Designing a minibinder against AP complex subunit sigma

The target is the eukaryotic AP complex subunit sigma: MIKYILLLSKQGKVRLVKWYLQVPEQVRQRTIREIGAVVPLRKSKMCNVIEHGDGKVVYRRYASLYFVAGVDADENELSILDFMQRYVESLDALYGNVCELDIVFNSALAYAALDECVIGGHISESGGHEVVSRVRSALRLEEMERDGSGQMKGLKV

The starting binder is: DDDEILSKKQVKYLFNEYMDEAQDLMYDKLKELGLDDDELIDELDDKMMEFLAAQYKEAIEAAKNGGFTKSAFEKFEKAGIEKFKEIIEKNQ

All structures and effects described here are predicted, and none is measured.

In the first trial, the binder receives K12W+N16D+L52E. Its K12 hydrogen-bonds to the backbone of target Y95 and G96 and forms a salt bridge with D102, while N16 grazes target S64 and C99, and L52 grazes L101. What would you expect?

Prediction: expect much weaker binding. No reliable bound arrangement emerges. Losing the lysine while adding acids near an acidic, partly hydrophobic patch may be responsible.

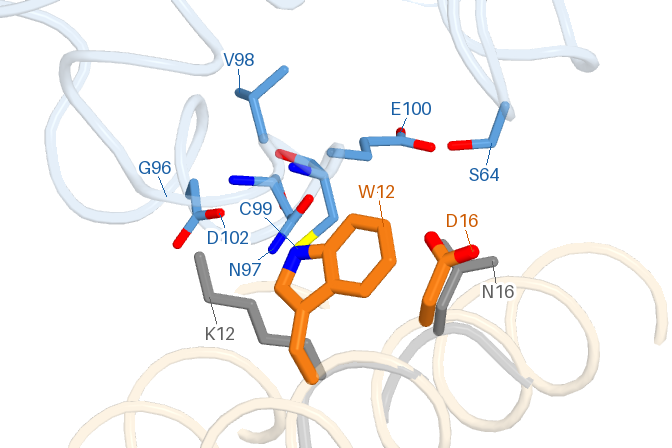
K12W and N16D, overlaid on the earlier pose near target S64, G96 and D102, with old side chains gray, new ones orange and target residues blue. Throughout, dashed lines are the polar contacts of just the one model drawn; the text goes by what most predictions agree on, which may be fewer bonds.

Binder I41 brushes target K13, and D45 forms a salt bridge with target R15. How does I41Q+D45Y look?

Prediction: poor; binding deteriorates. Q41 makes no lasting contact, while Y45 rests on K13 and hydrogen-bonds to R15, which binder M49 no longer touches. A neutral ring probably suits this basic patch less than an acid.

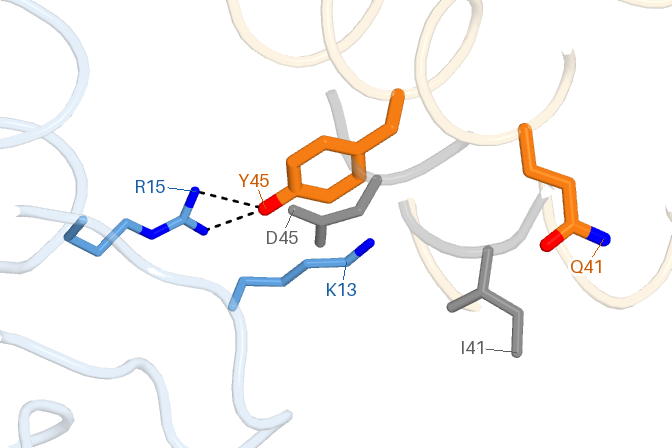
I41Q and D45Y beside target K13 and R15.

Binder Y56 lies against target L101 and D102, hydrogen-bonding to the latter. Is Y56H an improvement?

Prediction: yes, and it becomes the working design. H56 keeps only the L101 contact, but binder M49 gains target E100 and L52 settles against L101. The smaller ring may let the second helix sit more snugly.

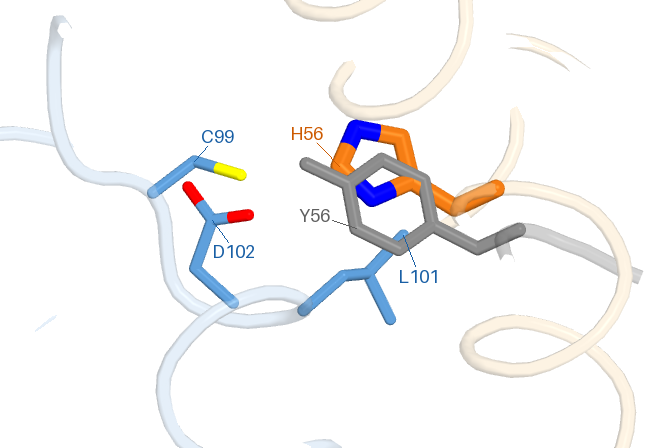
Y56H beside target L101 and D102.

Binder N16 lightly touches target S64. True or false: does N16S strengthen binding?

Prediction: false; binding weakens, and the change is dropped. S16 grazes target C99 instead. Such faint contacts do not explain the loss.

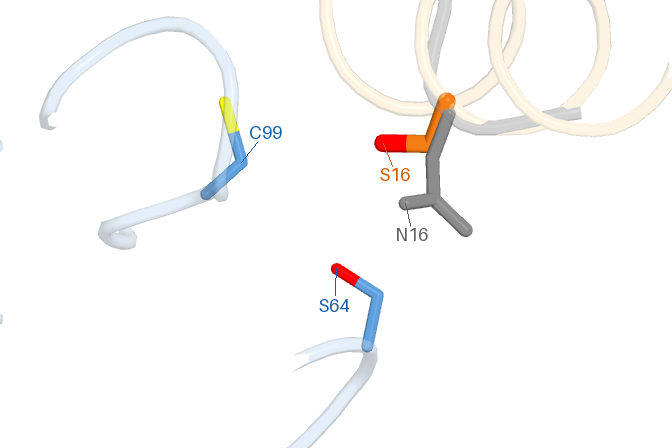
N16S beside target S64 and C99.

Binder D20 forms a salt bridge with target K10, and L52 rests on target L101. What would you expect from D20E+L52V?

Prediction: expect far weaker binding. E20 leaves K10 for target S64, and binder D24 gains a hydrogen bond to target Q11. V52 still reaches L101, but binder F15 loses it, so looser hydrophobic packing may contribute.

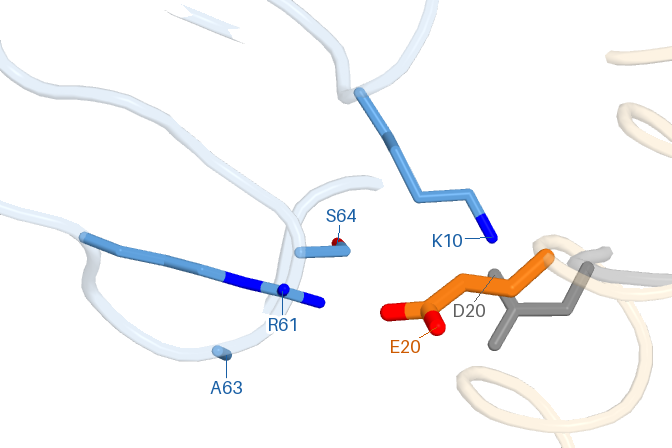
D20E beside target K10 and S64.

Binder D20 pairs with target K10, while D38 has no stable partner on the target. How does D20G+D38P look?

Prediction: very poor; binding falls sharply. Neither new residue holds a target contact. Besides removing the salt bridge, these changes put glycine and proline into helices, which either can destabilize.

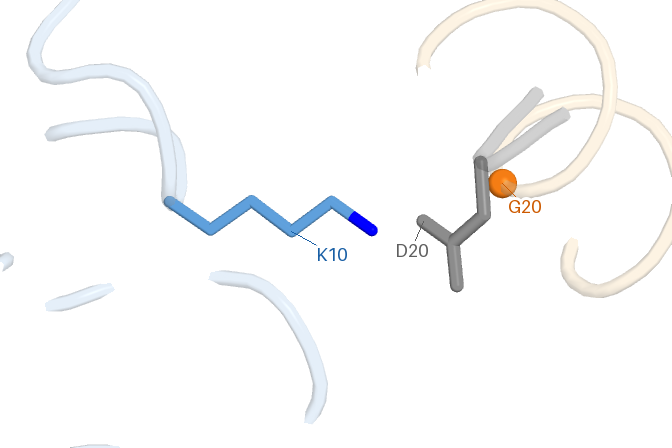
D20G beside target K10.

With binder D20 still paired with target K10 and H56 resting on target L101, does D20E+H56Y improve on the working design?

Prediction: no, it is a step backward. E20 keeps the salt bridge, and Y56 regains its hydrogen bond to target D102. However, the M49 and L52 contacts that arrived with histidine disappear, again suggesting that tyrosine hinders neighboring packing.

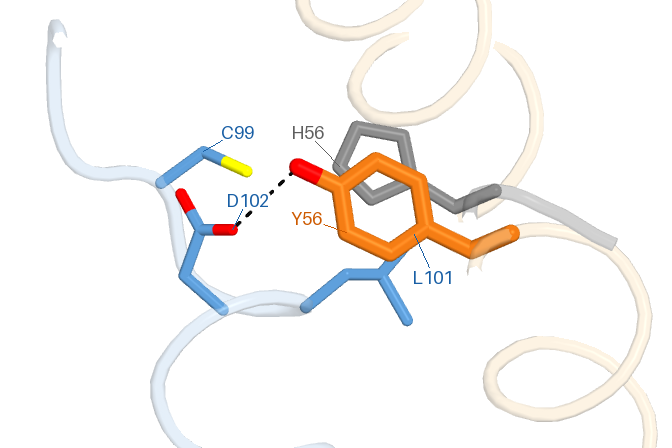
H56Y beside target L101 and D102.

Binder M49 nestles among target R15, E100 and V104. True or false: does M49W strengthen binding?

Prediction: false; binding gets much weaker. W49 trades V104 for L101, while binder F15 loses L101 and M19 loses E100. The bulky, rigid ring seems to crowd out its neighbors.

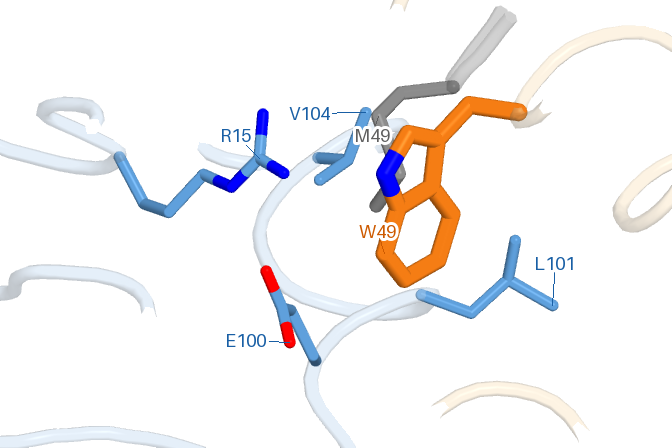
M49W among target R15, E100, L101 and V104.

Binder K8 skims target Y95 and G96, and Q23 leans on target Q11. What would you expect from K8I+Q23M?

Prediction: expect stronger binding, and both changes join the working design. I8 has no persistent contact, M23 only grazes Q11, and binder D42 loses a salt bridge with target K13. The contacts leave this gain unexplained.

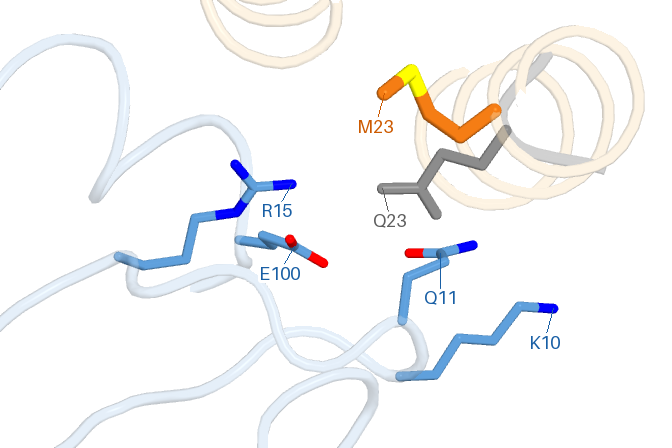
Q23M near target K10 and Q11.

Binder K12 now bonds to the backbone of target G96 and N97 and pairs with D102. Binder N16 brushes target S64, and D24 pairs with target K10. How does K12P+N16L+D24Y look?

Prediction: very poor; binding deteriorates greatly. P12 rests on N97, L16 meets target A63 and S64, and Y24 skims target Q11. This packing apparently cannot replace the lost polar bonds, and proline may also distort the helix.

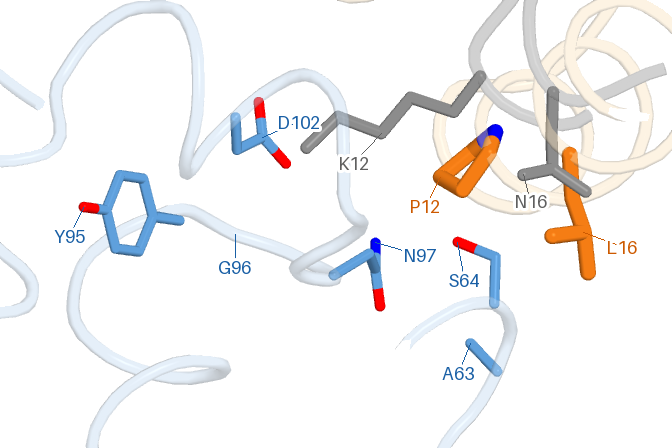
K12P and N16L near target A63, S64, N97 and D102.

Binder D42 lies against target K13. Is D42N an improvement?

Prediction: no, it is on par, and D42 stays. N42 keeps that contact, although a salt bridge between binder D38 and target R33 disappears. Charge at position 42 seems dispensable.

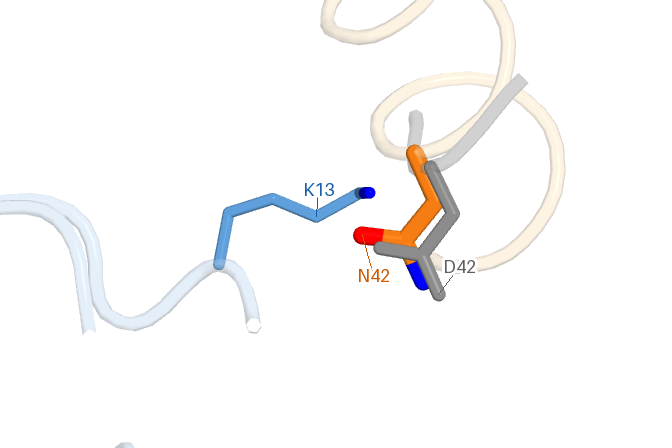
D42N beside target K13.

Binder K12 links the backbone of target G96 and N97 with the acid D102. True or false: does K12Q strengthen binding?

Prediction: false; binding gets far weaker. Q12 hydrogen-bonds to N97 but loses G96 and the salt bridge. This single change suggests that a long, positively charged side chain matters here, consistent with the earlier variants carrying tryptophan or proline.

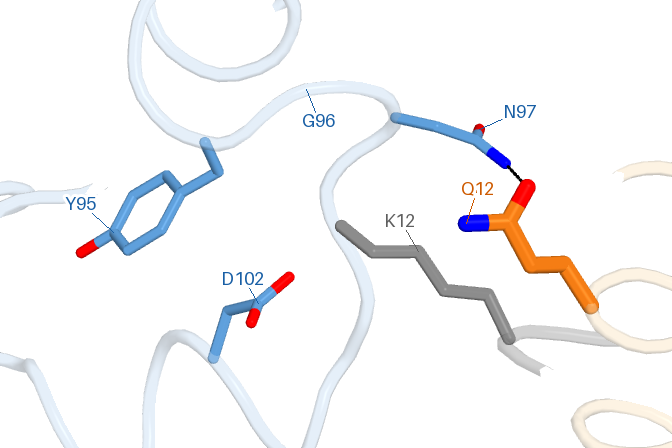
K12Q beside target G96, N97 and D102.

Binder M23 grazes target Q11, D24 pairs with target K10, and M49 touches target R15, E100, L101 and V104. What would you expect from M23N+D24Y+M49Y?

Prediction: expect much weaker binding. N23 rests on Q11 and Y49 keeps methionine's partners, but Y24 loses its hold on the target. The missing salt bridge, another aromatic ring at position 49, or both could be responsible.

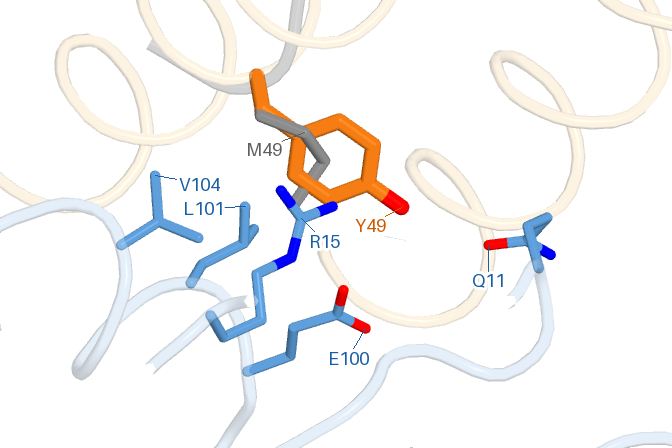
M49Y among target R15, E100, L101 and V104.

Binder F15 sits against target L101. How does F15M look?

Prediction: poor; binding declines. M15 still touches L101, but binder M49 no longer does, and new hydrogen bonds elsewhere do not compensate. The flat phenyl ring probably supports this hydrophobic cluster better than a flexible chain.

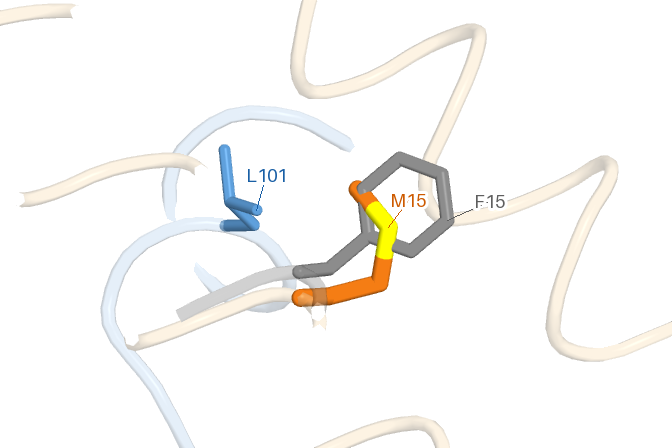
F15M beside target L101.

Binder D24 pairs with target K10, Y27 lies on target Q11, and L52 on target L101. Is D24Y+Y27R+L52M an improvement?

Prediction: no, it is a large step backward. Y24 makes no lasting contact, R27 stays on Q11, and M52 only skims L101. Removing an acid and adding a base near the target's lysines is plausibly unfavorable, as is the looser packing.

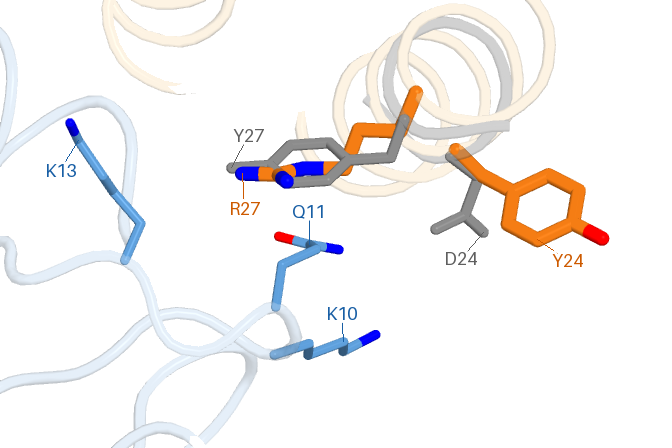
D24Y and Y27R near target K10, Q11 and K13.

Binder D24 forms a salt bridge with target K10, while D45 forms one with target R15 and touches K13. True or false: does D24S+D45N strengthen binding?

Prediction: false; binding gets much weaker. S24 loses contact, and N45 stays on K13 but offers R15 only a hydrogen bond. Both replacements are small and polar, which points to lost charge, though their separate effects are unknown.

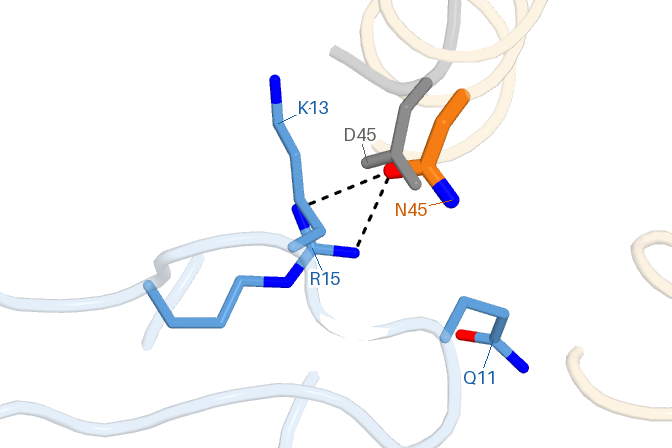
D45N near target K13 and R15.

Binder N16 grazes target S64, A22 has no steady contact, and A54 brushes target F105. What would you expect from N16S+A22L+A54I?

Prediction: expect stronger binding, and this becomes the working design. S16 skims target C99, L22 stays clear of the target, and I54 still only brushes F105. Since N16S alone was unfavorable earlier, the larger hydrophobic residues may help, perhaps by firming up the binder's fold, but the contacts do not show why.

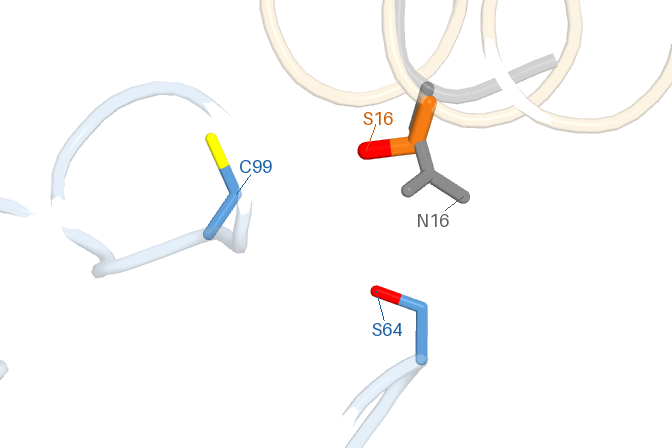
N16S near target S64 and C99.

Binder D20 pairs with target K10, and K57 lies against target F105. How does D20L+K57R look?

Prediction: unremarkable, with binding about unchanged, so neither change is kept. L20 rests on target S64, R57 stays on F105, and binder Y27 gains target K13. The D20 salt bridge appears replaceable in this setting, so its loss alone may not explain the earlier setbacks at this position.

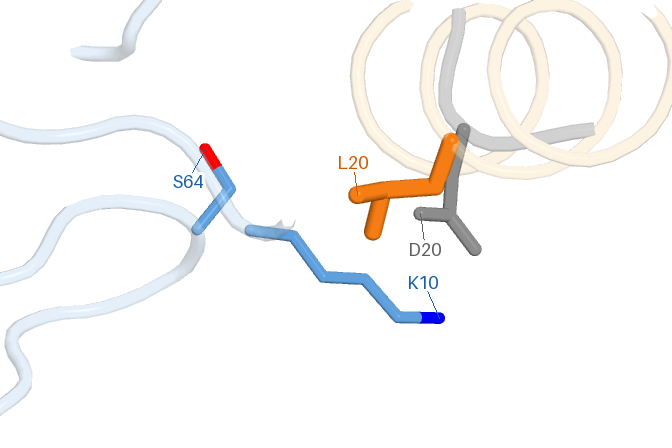
D20L near target K10 and S64.

The best design carries K8I+N16S+A22L+Q23M+A54I+Y56H. It is predicted to bind far better than the start, with a confidently modelled interface: DDDEILSIKQVKYLFSEYMDELMDLMYDKLKELGLDDDELIDELDDKMMEFLAIQHKEAIEAAKNGGFTKSAFEKFEKAGIEKFKEIIEKNQ

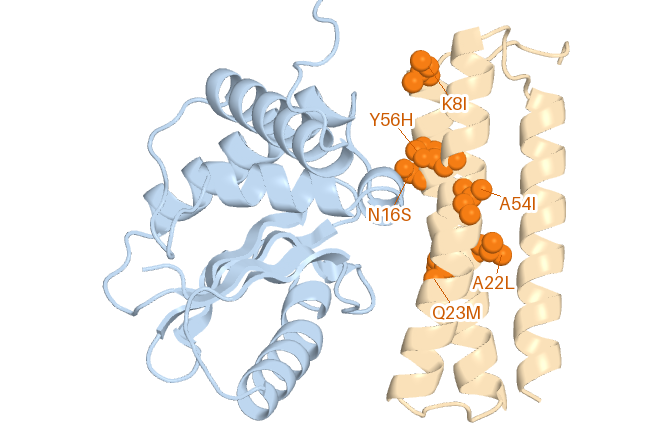
The final complex, with the target pale blue, the binder pale orange and the changed side chains as orange spheres.

What, then, does this target want? The predictions favor a lysine at binder position 12, where it reaches both target D102 and the backbone from Y95 to N97. They also favor a closely fitted, largely hydrophobic cluster around target L101, V104 and F105. On the binder, that means aromatic F15, flexible M19 and M49, L52, small A53, histidine rather than tyrosine at 56, and the long side chain of K57.

Facing the target's basic patch, the predictions favor acids: binder D24 for target K10 and D45 for target R15, although both were changed only alongside other residues. Binder D46 pairs with target K13 and Y27 covers target Q11, while positions 20 and 42 appear more tolerant. The hydrophobic residues at 8, 22, 23 and 54 arrived in favorable combinations despite little target contact.

The predictions argue against removing the charge at 12, placing aromatic rings at 49, neutralizing 24 or 45, and, more tentatively, putting glycine or proline into the helices. An extra hydrogen bond seems a poor trade when it disturbs the packing around target L101.